# A minibinder against CATRA-Associated Small Protein domain-containing protein

The target is the CATRA-Associated Small Protein domain-containing protein from Nonomuraea.

Target sequence: MDRARAVTILRAISGYQLSEGRWARVDRALRALEEAARSGDQRAAALAVRDLDLVGPVRLRNRHGDPPRRPIPEETRERLNRLVVEFEEREPAEDG

Starting binder sequence: RRFIRRFRRLYRRLIRRLRRLEEEGLDDEEYDSEFVRDAIQEFINFVAEYDDEIDLEELYDLILDYYRENGYNLRGLLQFIRRLFRKIMQ

Here is the predicted structure of the unmutated complex.
Amino acid sequence: MDRARAVTILRAISGYQLSEGRWARVDRALRALEEAARSGDQRAAALAVRDLDLVGPVRLRNRHGDPPRRPIPEETRERLNRLVVEFEEREPAEDG
Amino acid sequence: RRFIRRFRRLYRRLIRRLRRLEEEGLDDEEYDSEFVRDAIQEFINFVAEYDDEIDLEELYDLILDYYRENGYNLRGLLQFIRRLFRKIMQ
């Protein structure tokens, strides 16, 4: 149920242009999501997804002196891709 | 100044919207995230008009960190935004 929304959010992130600092924040949230999935902690997973949802669609005007924006770093992309695959192929409940 | 009055108007609007969410019992991830995103974005836009030297991305992230560390509390988020406004106006 929430997995479909999580996948939507994760896929959107792969195309973002963010500063290095914001990518670090994305990576921390992805790590939290990995840990939550590993431990089966659904509440922690939902909170991590909320954090990831909040990092996106912010349109801050790139002004003189602002840090440069970059595509997703390789290690962050690899983590994101693993999570997308996990959430698409392994649904936790089907008795709905 | 005019900025102070504009911020008070913005803050009152956010408080009123929060009360509506609370009264309707809509404690849903989607509604909470939309409110948080809107509140922070409006504040950031306001700050951008006031001072071009403030790192807006860092400010956005600071507010998100507070929201998460304070237990994802919507009222606490607005109180923090008000405190940040006061500090910026110093």

Every structure and every verdict on binding here is a computed prediction, and none has been measured.

## The surface around target Leu54 and Leu60

The first mutant combines Y67F and Y72L, and it ranks worse than the starting design. Binder Tyr67, in helix 3, originally rests on target Leu54. Binder Tyr72, in the following loop, lies against target Leu47, Arg50 and Asp51 and hydrogen bonds to that aspartate. Both replacements remove a hydroxyl, and leucine cannot supply the hydrogen bond. That may explain the decline, but the mutant cannot be placed reliably on the target, so its contacts are unknown.

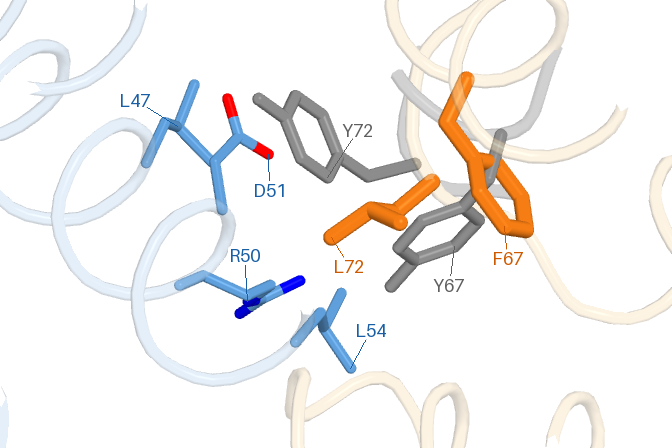
Y72L and Y67F are overlaid on the earlier pose, with old side chains gray, new ones orange, and target Leu47, Arg50, Asp51 and Leu54 blue. In every panel, a dashed line is a polar contact in that particular model; only those that persist from model to model count as bonds in the text.

With I44V alone, predicted affinity is higher. Binder Ile44, in helix 2, only grazes target Leu60, whereas the smaller valine settles against it. Binder Asn45 also gains contact with target Leu60 and a hydrogen bond to the backbone of target Arg59, and binder Arg37 meets target Leu54. Trimming the side chain seems to let helix 2 sit closer, although binder Asp52 loses its salt bridge to target Arg63 and binder Tyr60 its bond to the target Leu54 backbone. I44V is carried forward.

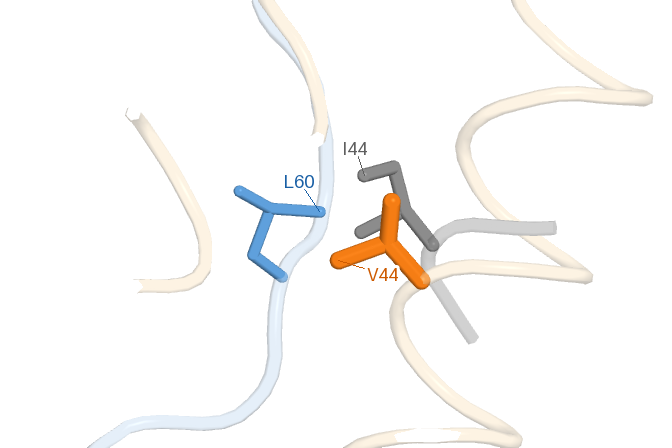
I44V is shown beside target Leu60.

The mutant carrying Y60K, D61K and R68N is far inferior by the score to the best design so far. Before the change, binder Tyr60 covers target Val58 and Leu60, binder Asp61 pairs with target Arg22 and Arg25, and binder Arg68 pairs with target Asp51. No dependable complex emerges afterwards. Removing binder Arg68 might ease repulsion from target Arg25, but losing an aromatic ring and putting lysine beside arginines probably cost much more.

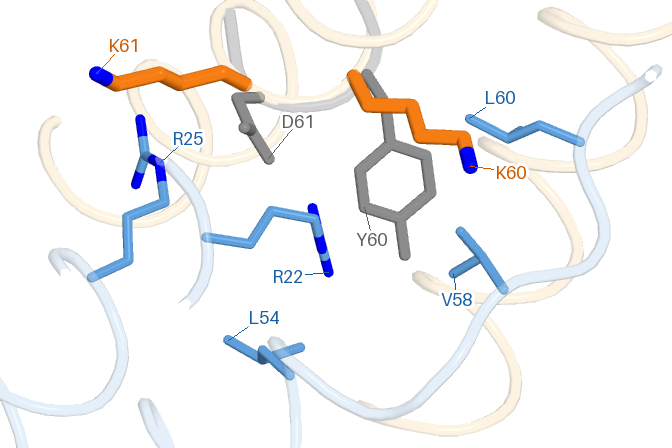
Y60K and D61K are overlaid on the earlier pose, with target Arg22, Arg25, Leu54, Val58 and Leu60.

S33T with Q41E leaves the ranking about the same. At binder position 33, a hydrogen bond to target Asp53 gives way to packing against Asp53 and Leu54. Binder Glu41 behaves like the glutamine it replaces, touching target Arg59 and bonding to its backbone, with no salt bridge in this model. Neither replacement is kept from this mutant.

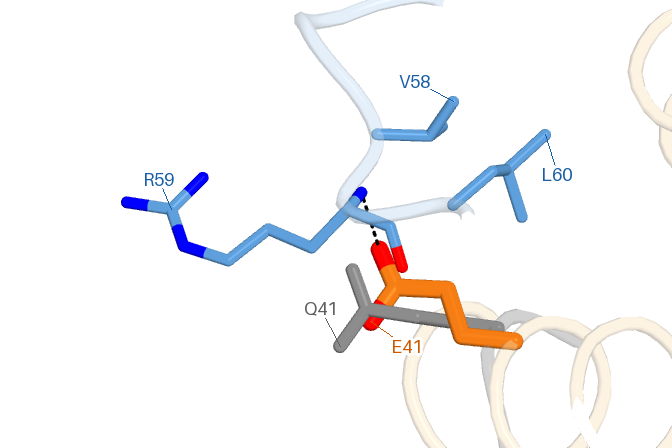
Q41E appears with target Val58, Arg59 and Leu60.

Combining D61N, L64Y and Y72S gives a design predicted to bind far more weakly. Its position on the target is uncertain, so only the old contacts offer clues. Asparagine removes the charge facing target Arg22 and Arg25, tyrosine may crowd the spot where binder Leu64 meets target Leu54, and serine is probably too short to cover target Leu47, Arg50 and Leu54 as binder Tyr72 does. Any of these could be responsible.

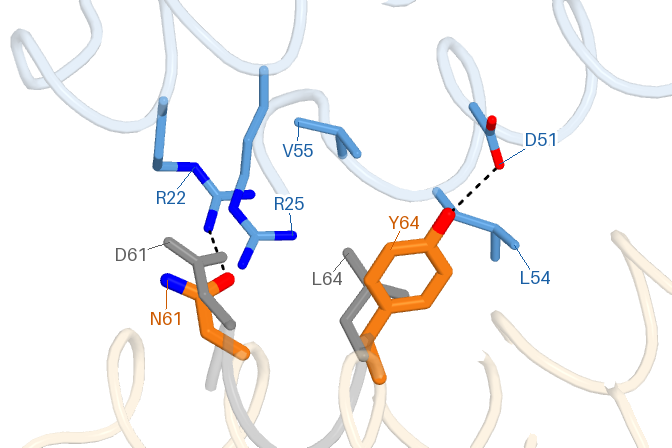
L64Y and D61N are drawn with target Arg22, Arg25, Asp51, Leu54 and Val55.

## The target's arginines and Asp53

Predicted affinity is essentially unchanged by I4R and L56N. Binder position 4, in helix 1, makes no lasting contact with either side chain. At the start of helix 3, binder Leu56 leans on target Arg63, while asparagine instead hydrogen bonds to the backbone of target Arg61. The backbone of binder Asp51 also loses its bond to target Arg63, so gains and losses may cancel. The best design so far stands.

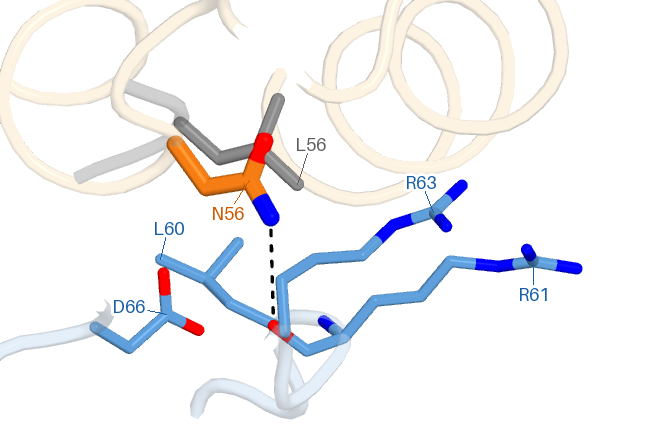
L56N is shown among target Leu60, Arg61, Arg63 and Asp66.

The next mutant, with E30K, E53T and D65T, ranks worse. Binder Lys30 still touches target Arg5 but cannot form the glutamate's salt bridge, and binder Thr65 offers target Arg25 a hydrogen bond in place of an ion pair. Binder position 53 only brushes the target either way, while binder Asn45 loses contacts with target Leu60 and Arg61. Taking acids away from target arginines is a plausible cause.

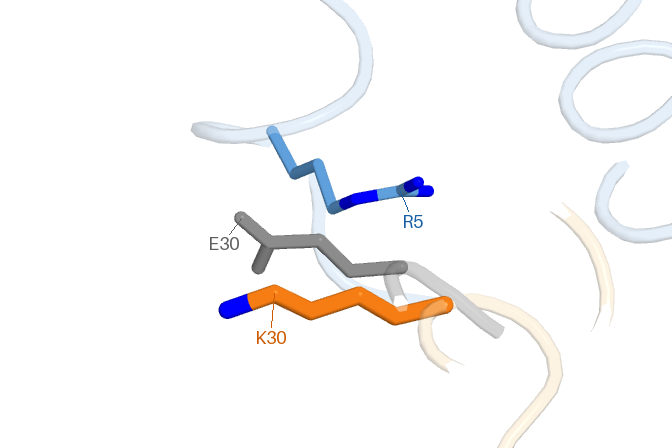
E30K is drawn next to target Arg5.

E29I, D61E and Y67Q together make predicted affinity far lower. Binder Glu61 preserves the salt bridges to target Arg22 and Arg25, so the visible losses lie elsewhere. Binder Ile29 no longer reaches target Arg50, and binder Gln67 gives up the tyrosine's hydrogen bond to that arginine and its contact with target Leu54. The pairing of binder Asp32 with target Arg50 also disappears, as do contacts with target Leu60 and Arg63. Uncovering target Arg50 may matter, though the longer acid at binder position 61 could also shift the fit.

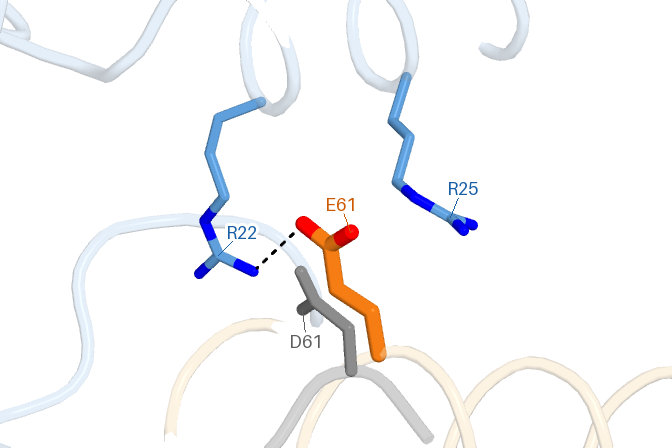
D61E appears with target Arg22 and Arg25.

The single replacement R37Y ranks far worse. Binder Arg37, in helix 2, forms a salt bridge with target Asp53, hydrogen bonds to its backbone and lies against target Leu54. With tyrosine there, no trustworthy binding arrangement is found. A rigid, neutral ring presumably cannot stand in for a long, positive side chain at this acidic spot.

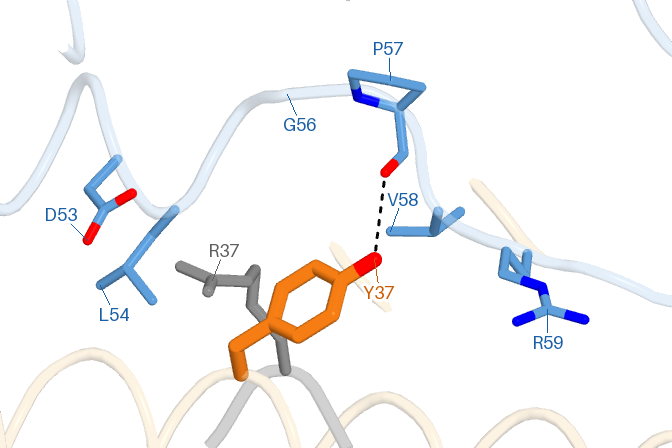
R37Y is shown with target Asp53, Leu54 and the stretch from Gly56 to Arg59.

## Target Arg50 and the loop from Arg59 to Arg63

A mutant with D32I and Q41E is superior by the score. Binder Glu41 keeps the glutamine's packing and backbone hydrogen bond at target Arg59, and this time adds a salt bridge to it. Binder Ile32 loses the aspartate's salt bridge to target Arg50, and binder Glu29 stops packing there too. The new ion pair is an appealing explanation, but Q41E brings no gain alongside S33T, so the credit cannot be assigned. Both replacements join I44V.

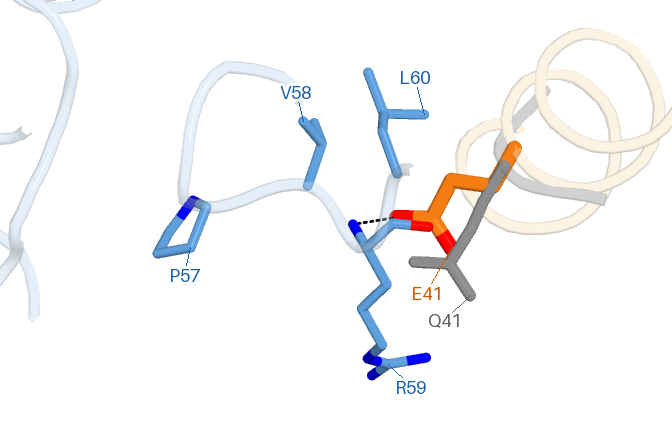
Q41E is drawn with target Pro57, Val58, Arg59 and Leu60.

After R1N, D51T and L56N, the design is predicted to bind more tightly. Binder position 1 stays out of the interface, and binder Thr51 retains the backbone hydrogen bond to target Arg63. Where binder Leu56 simply touches target Arg61 and Arg63, asparagine bonds to the backbone of the former and both bonds to and lies against the latter. Binder Ile32 and Tyr67 also engage target Arg50, while binder Arg68 and Tyr72 shed some packing. A small amide seems to suit this polar loop, though L56N is neutral when paired with I4R, so context may matter. All three replacements are carried forward.

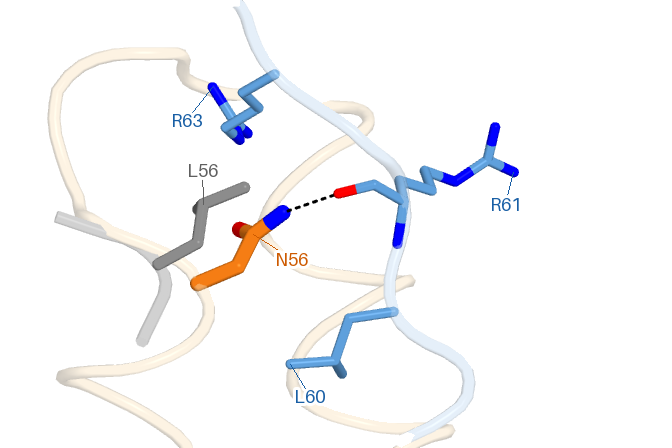
L56N appears beside target Leu60, Arg61 and Arg63.

## The target helix bearing Arg50, Asp53 and Leu54

S33T, E34R and L74E yield a mutant about level with the best design so far, and they are not adopted. Binder Thr33 exchanges the serine's hydrogen bonds to target Arg5 and Asp53 for packing against Asp53 and Leu54. Binder position 34 has no stable partner before or after. Binder Glu74, in helix 4, gains a salt bridge to target Arg50, so an added ion pair need not bring a net gain.

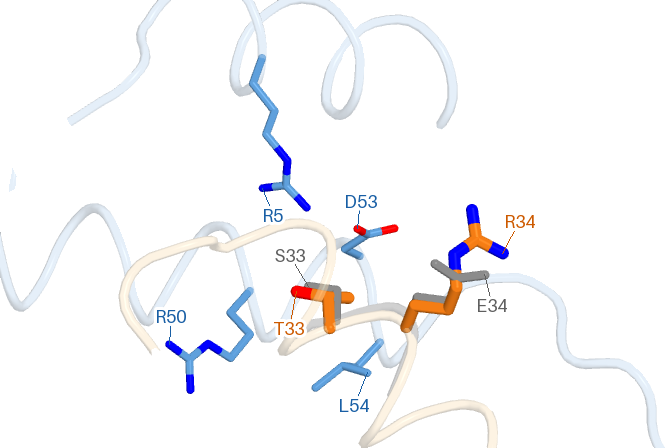
S33T and E34R are shown with target Arg5, Arg50, Asp53 and Leu54.

With V36N, Y60R and Y72E, predicted affinity is much lower. In the best design so far, binder Val36 touches target Leu54, binder Tyr60 covers target Val58 and Leu60, and binder Tyr72 meets target Leu47 and Asp51. The mutant has no reliable docked structure. Polar and charged groups likely suit these largely hydrophobic contacts poorly, and the new glutamate may also repel target Asp51.

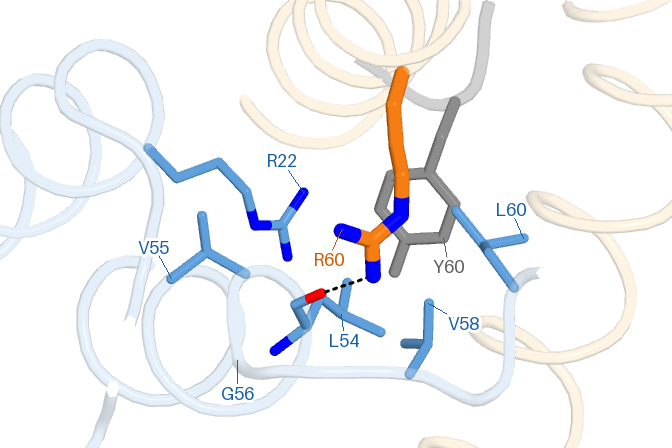
Y60R is drawn among target Arg22, Leu54, Val55, Gly56, Val58 and Leu60.

R37M on its own is far inferior by the score. Methionine lies against target Leu54 but makes neither the salt bridge nor the backbone hydrogen bond to target Asp53. Hydrogen bonds from binder Asn56 and Tyr67 are lost too, and some regained packing by binder Arg68 and Tyr72 does not compensate. Since a flexible neutral side chain fares badly just as tyrosine does, the arginine's charge and hydrogen bonding appear to be what counts.

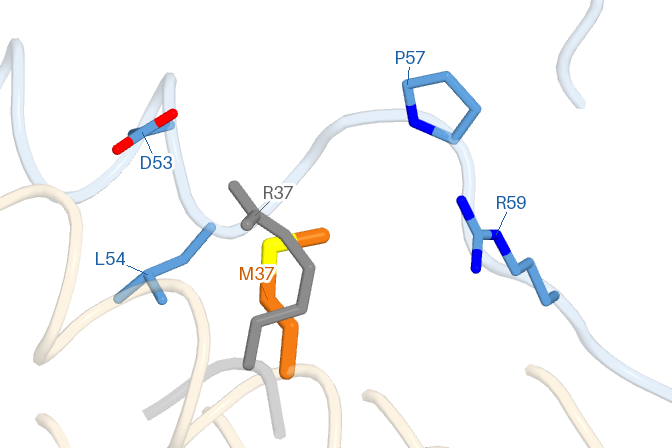
R37M appears with target Asp53, Leu54, Pro57 and Arg59.

The I32Q mutant is predicted to bind more weakly. Binder Ile32 rests against target Arg50, whereas glutamine hydrogen bonds to it. Binder Glu29 and Tyr72 gain packing on that arginine, but binder Tyr67 loses it, binder Glu41 leaves target Val58, and binder Tyr60 loses its backbone bond to target Leu54. Both aspartate and glutamine at binder position 32 occur in lower-ranked designs, suggesting that a nonpolar neighbor suits target Arg50 here.

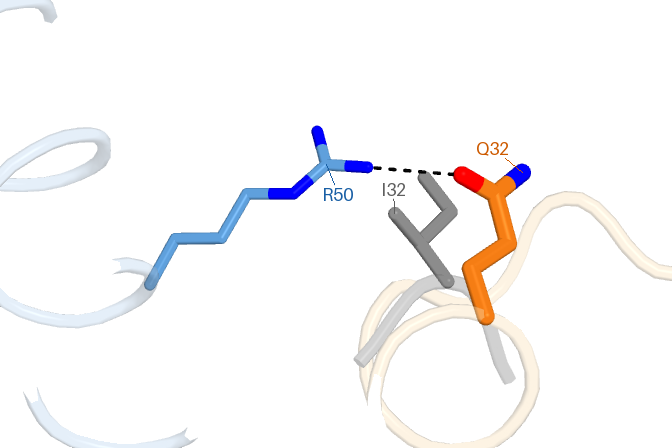
I32Q is shown beside target Arg50.

## The charged rim of the interface

D38Y, D61T and L64Q produce a mutant that ranks far worse. Binder Tyr38 loses the aspartate's salt bridge to target Arg59, and binder Thr61 merely touches target Arg25 instead of pairing with Arg22 and Arg25. Binder Gln64 stays on target Leu54 and adds a hydrogen bond to target Arg22. The missing acids are the likeliest cause, although no replacement is tested alone.

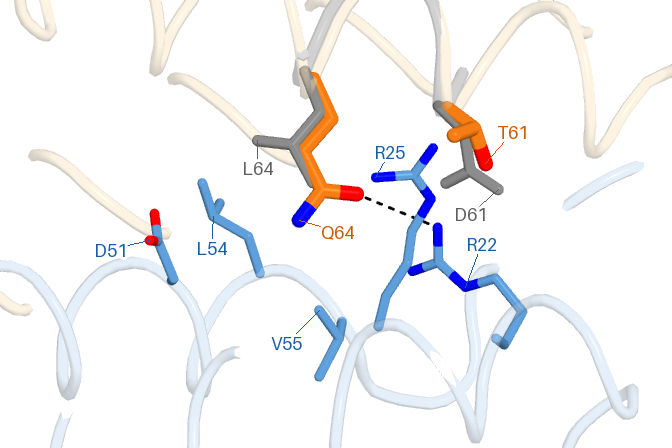
L64Q and D61T are drawn with target Arg22, Arg25, Asp51, Leu54 and Val55.

Pairing I15Y with S33T makes little difference to predicted affinity, and neither is retained. Binder position 15, in helix 1, has no persistent target contact in either form. Binder Thr33 again swaps hydrogen bonds to target Arg5 and Asp53 for packing against Asp53 and Leu54, apparently an even trade.

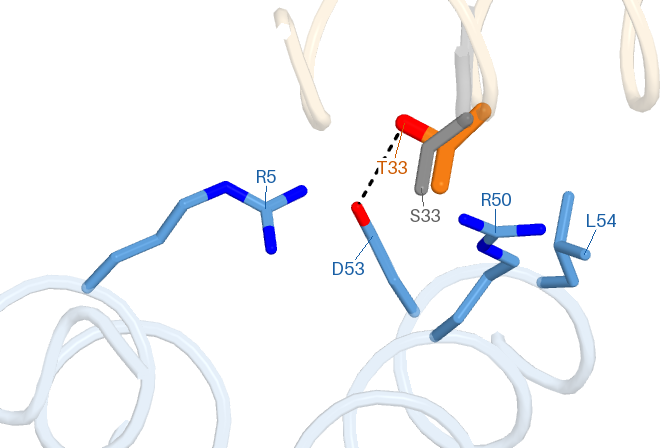
S33T appears with target Arg5, Arg50, Asp53 and Leu54.

E49D ranks about the same as the best design so far and is not kept. The shorter acid maintains the salt bridge to target Arg61 but no longer lies against it, and binder Asn56 loses its hold on target Arg63. Preserving the charge may be enough at this position.

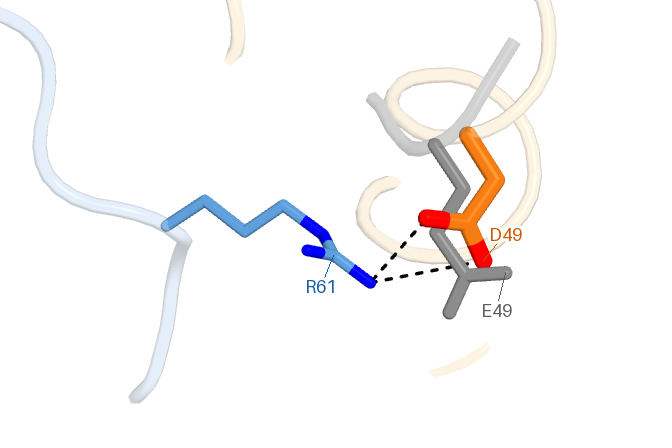
E49D is shown next to target Arg61.

## The whole interface

The best design overall carries R1N, D32I, Q41E, I44V, D51T and L56N. It ranks far better than the start, and its interface is predicted with confidence.

Final binder sequence: NRFIRRFRRLYRRLIRRLRRLEEEGLDDEEYISEFVRDAIEEFVNFVAEYTDEIDNEELYDLILDYYRENGYNLRGLLQFIRRLFRKIMQ

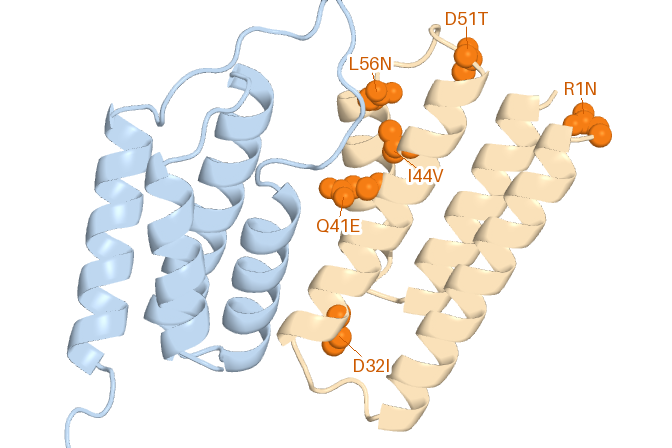
The final complex has the target in pale blue and the binder in pale orange, with side chains that differ from the start as orange spheres.

The predictions favor a binder whose helices 2 and 3 cover a hydrophobic center and meet the surrounding arginines with acids. The clearest requirement is binder Arg37 opposite target Asp53, where both neutral replacements rank far worse. Single replacements also favor a compact valine at binder position 44 against target Leu60, and isoleucine over glutamine at position 32 against target Arg50.

Evidence from combined replacements is less specific. It favors nonpolar binder Val36 and Leu64 on target Leu54, and tyrosines at binder positions 60, 67 and 72, which both pack and hydrogen bond. It also supports binder Asp61 and Asp65 by target Arg22 and Arg25, binder Asp38 and Glu41 by target Arg59, and the amides of binder Asn45 and Asn56 along the target loop's backbone. Binder position 49 accepts either acid, and position 33 appears to accept serine or threonine.

The predictions argue against neutralizing binder Arg37, stripping or reversing the acids that face target Arg22 and Arg25, and exchanging the interface tyrosines for small or charged residues.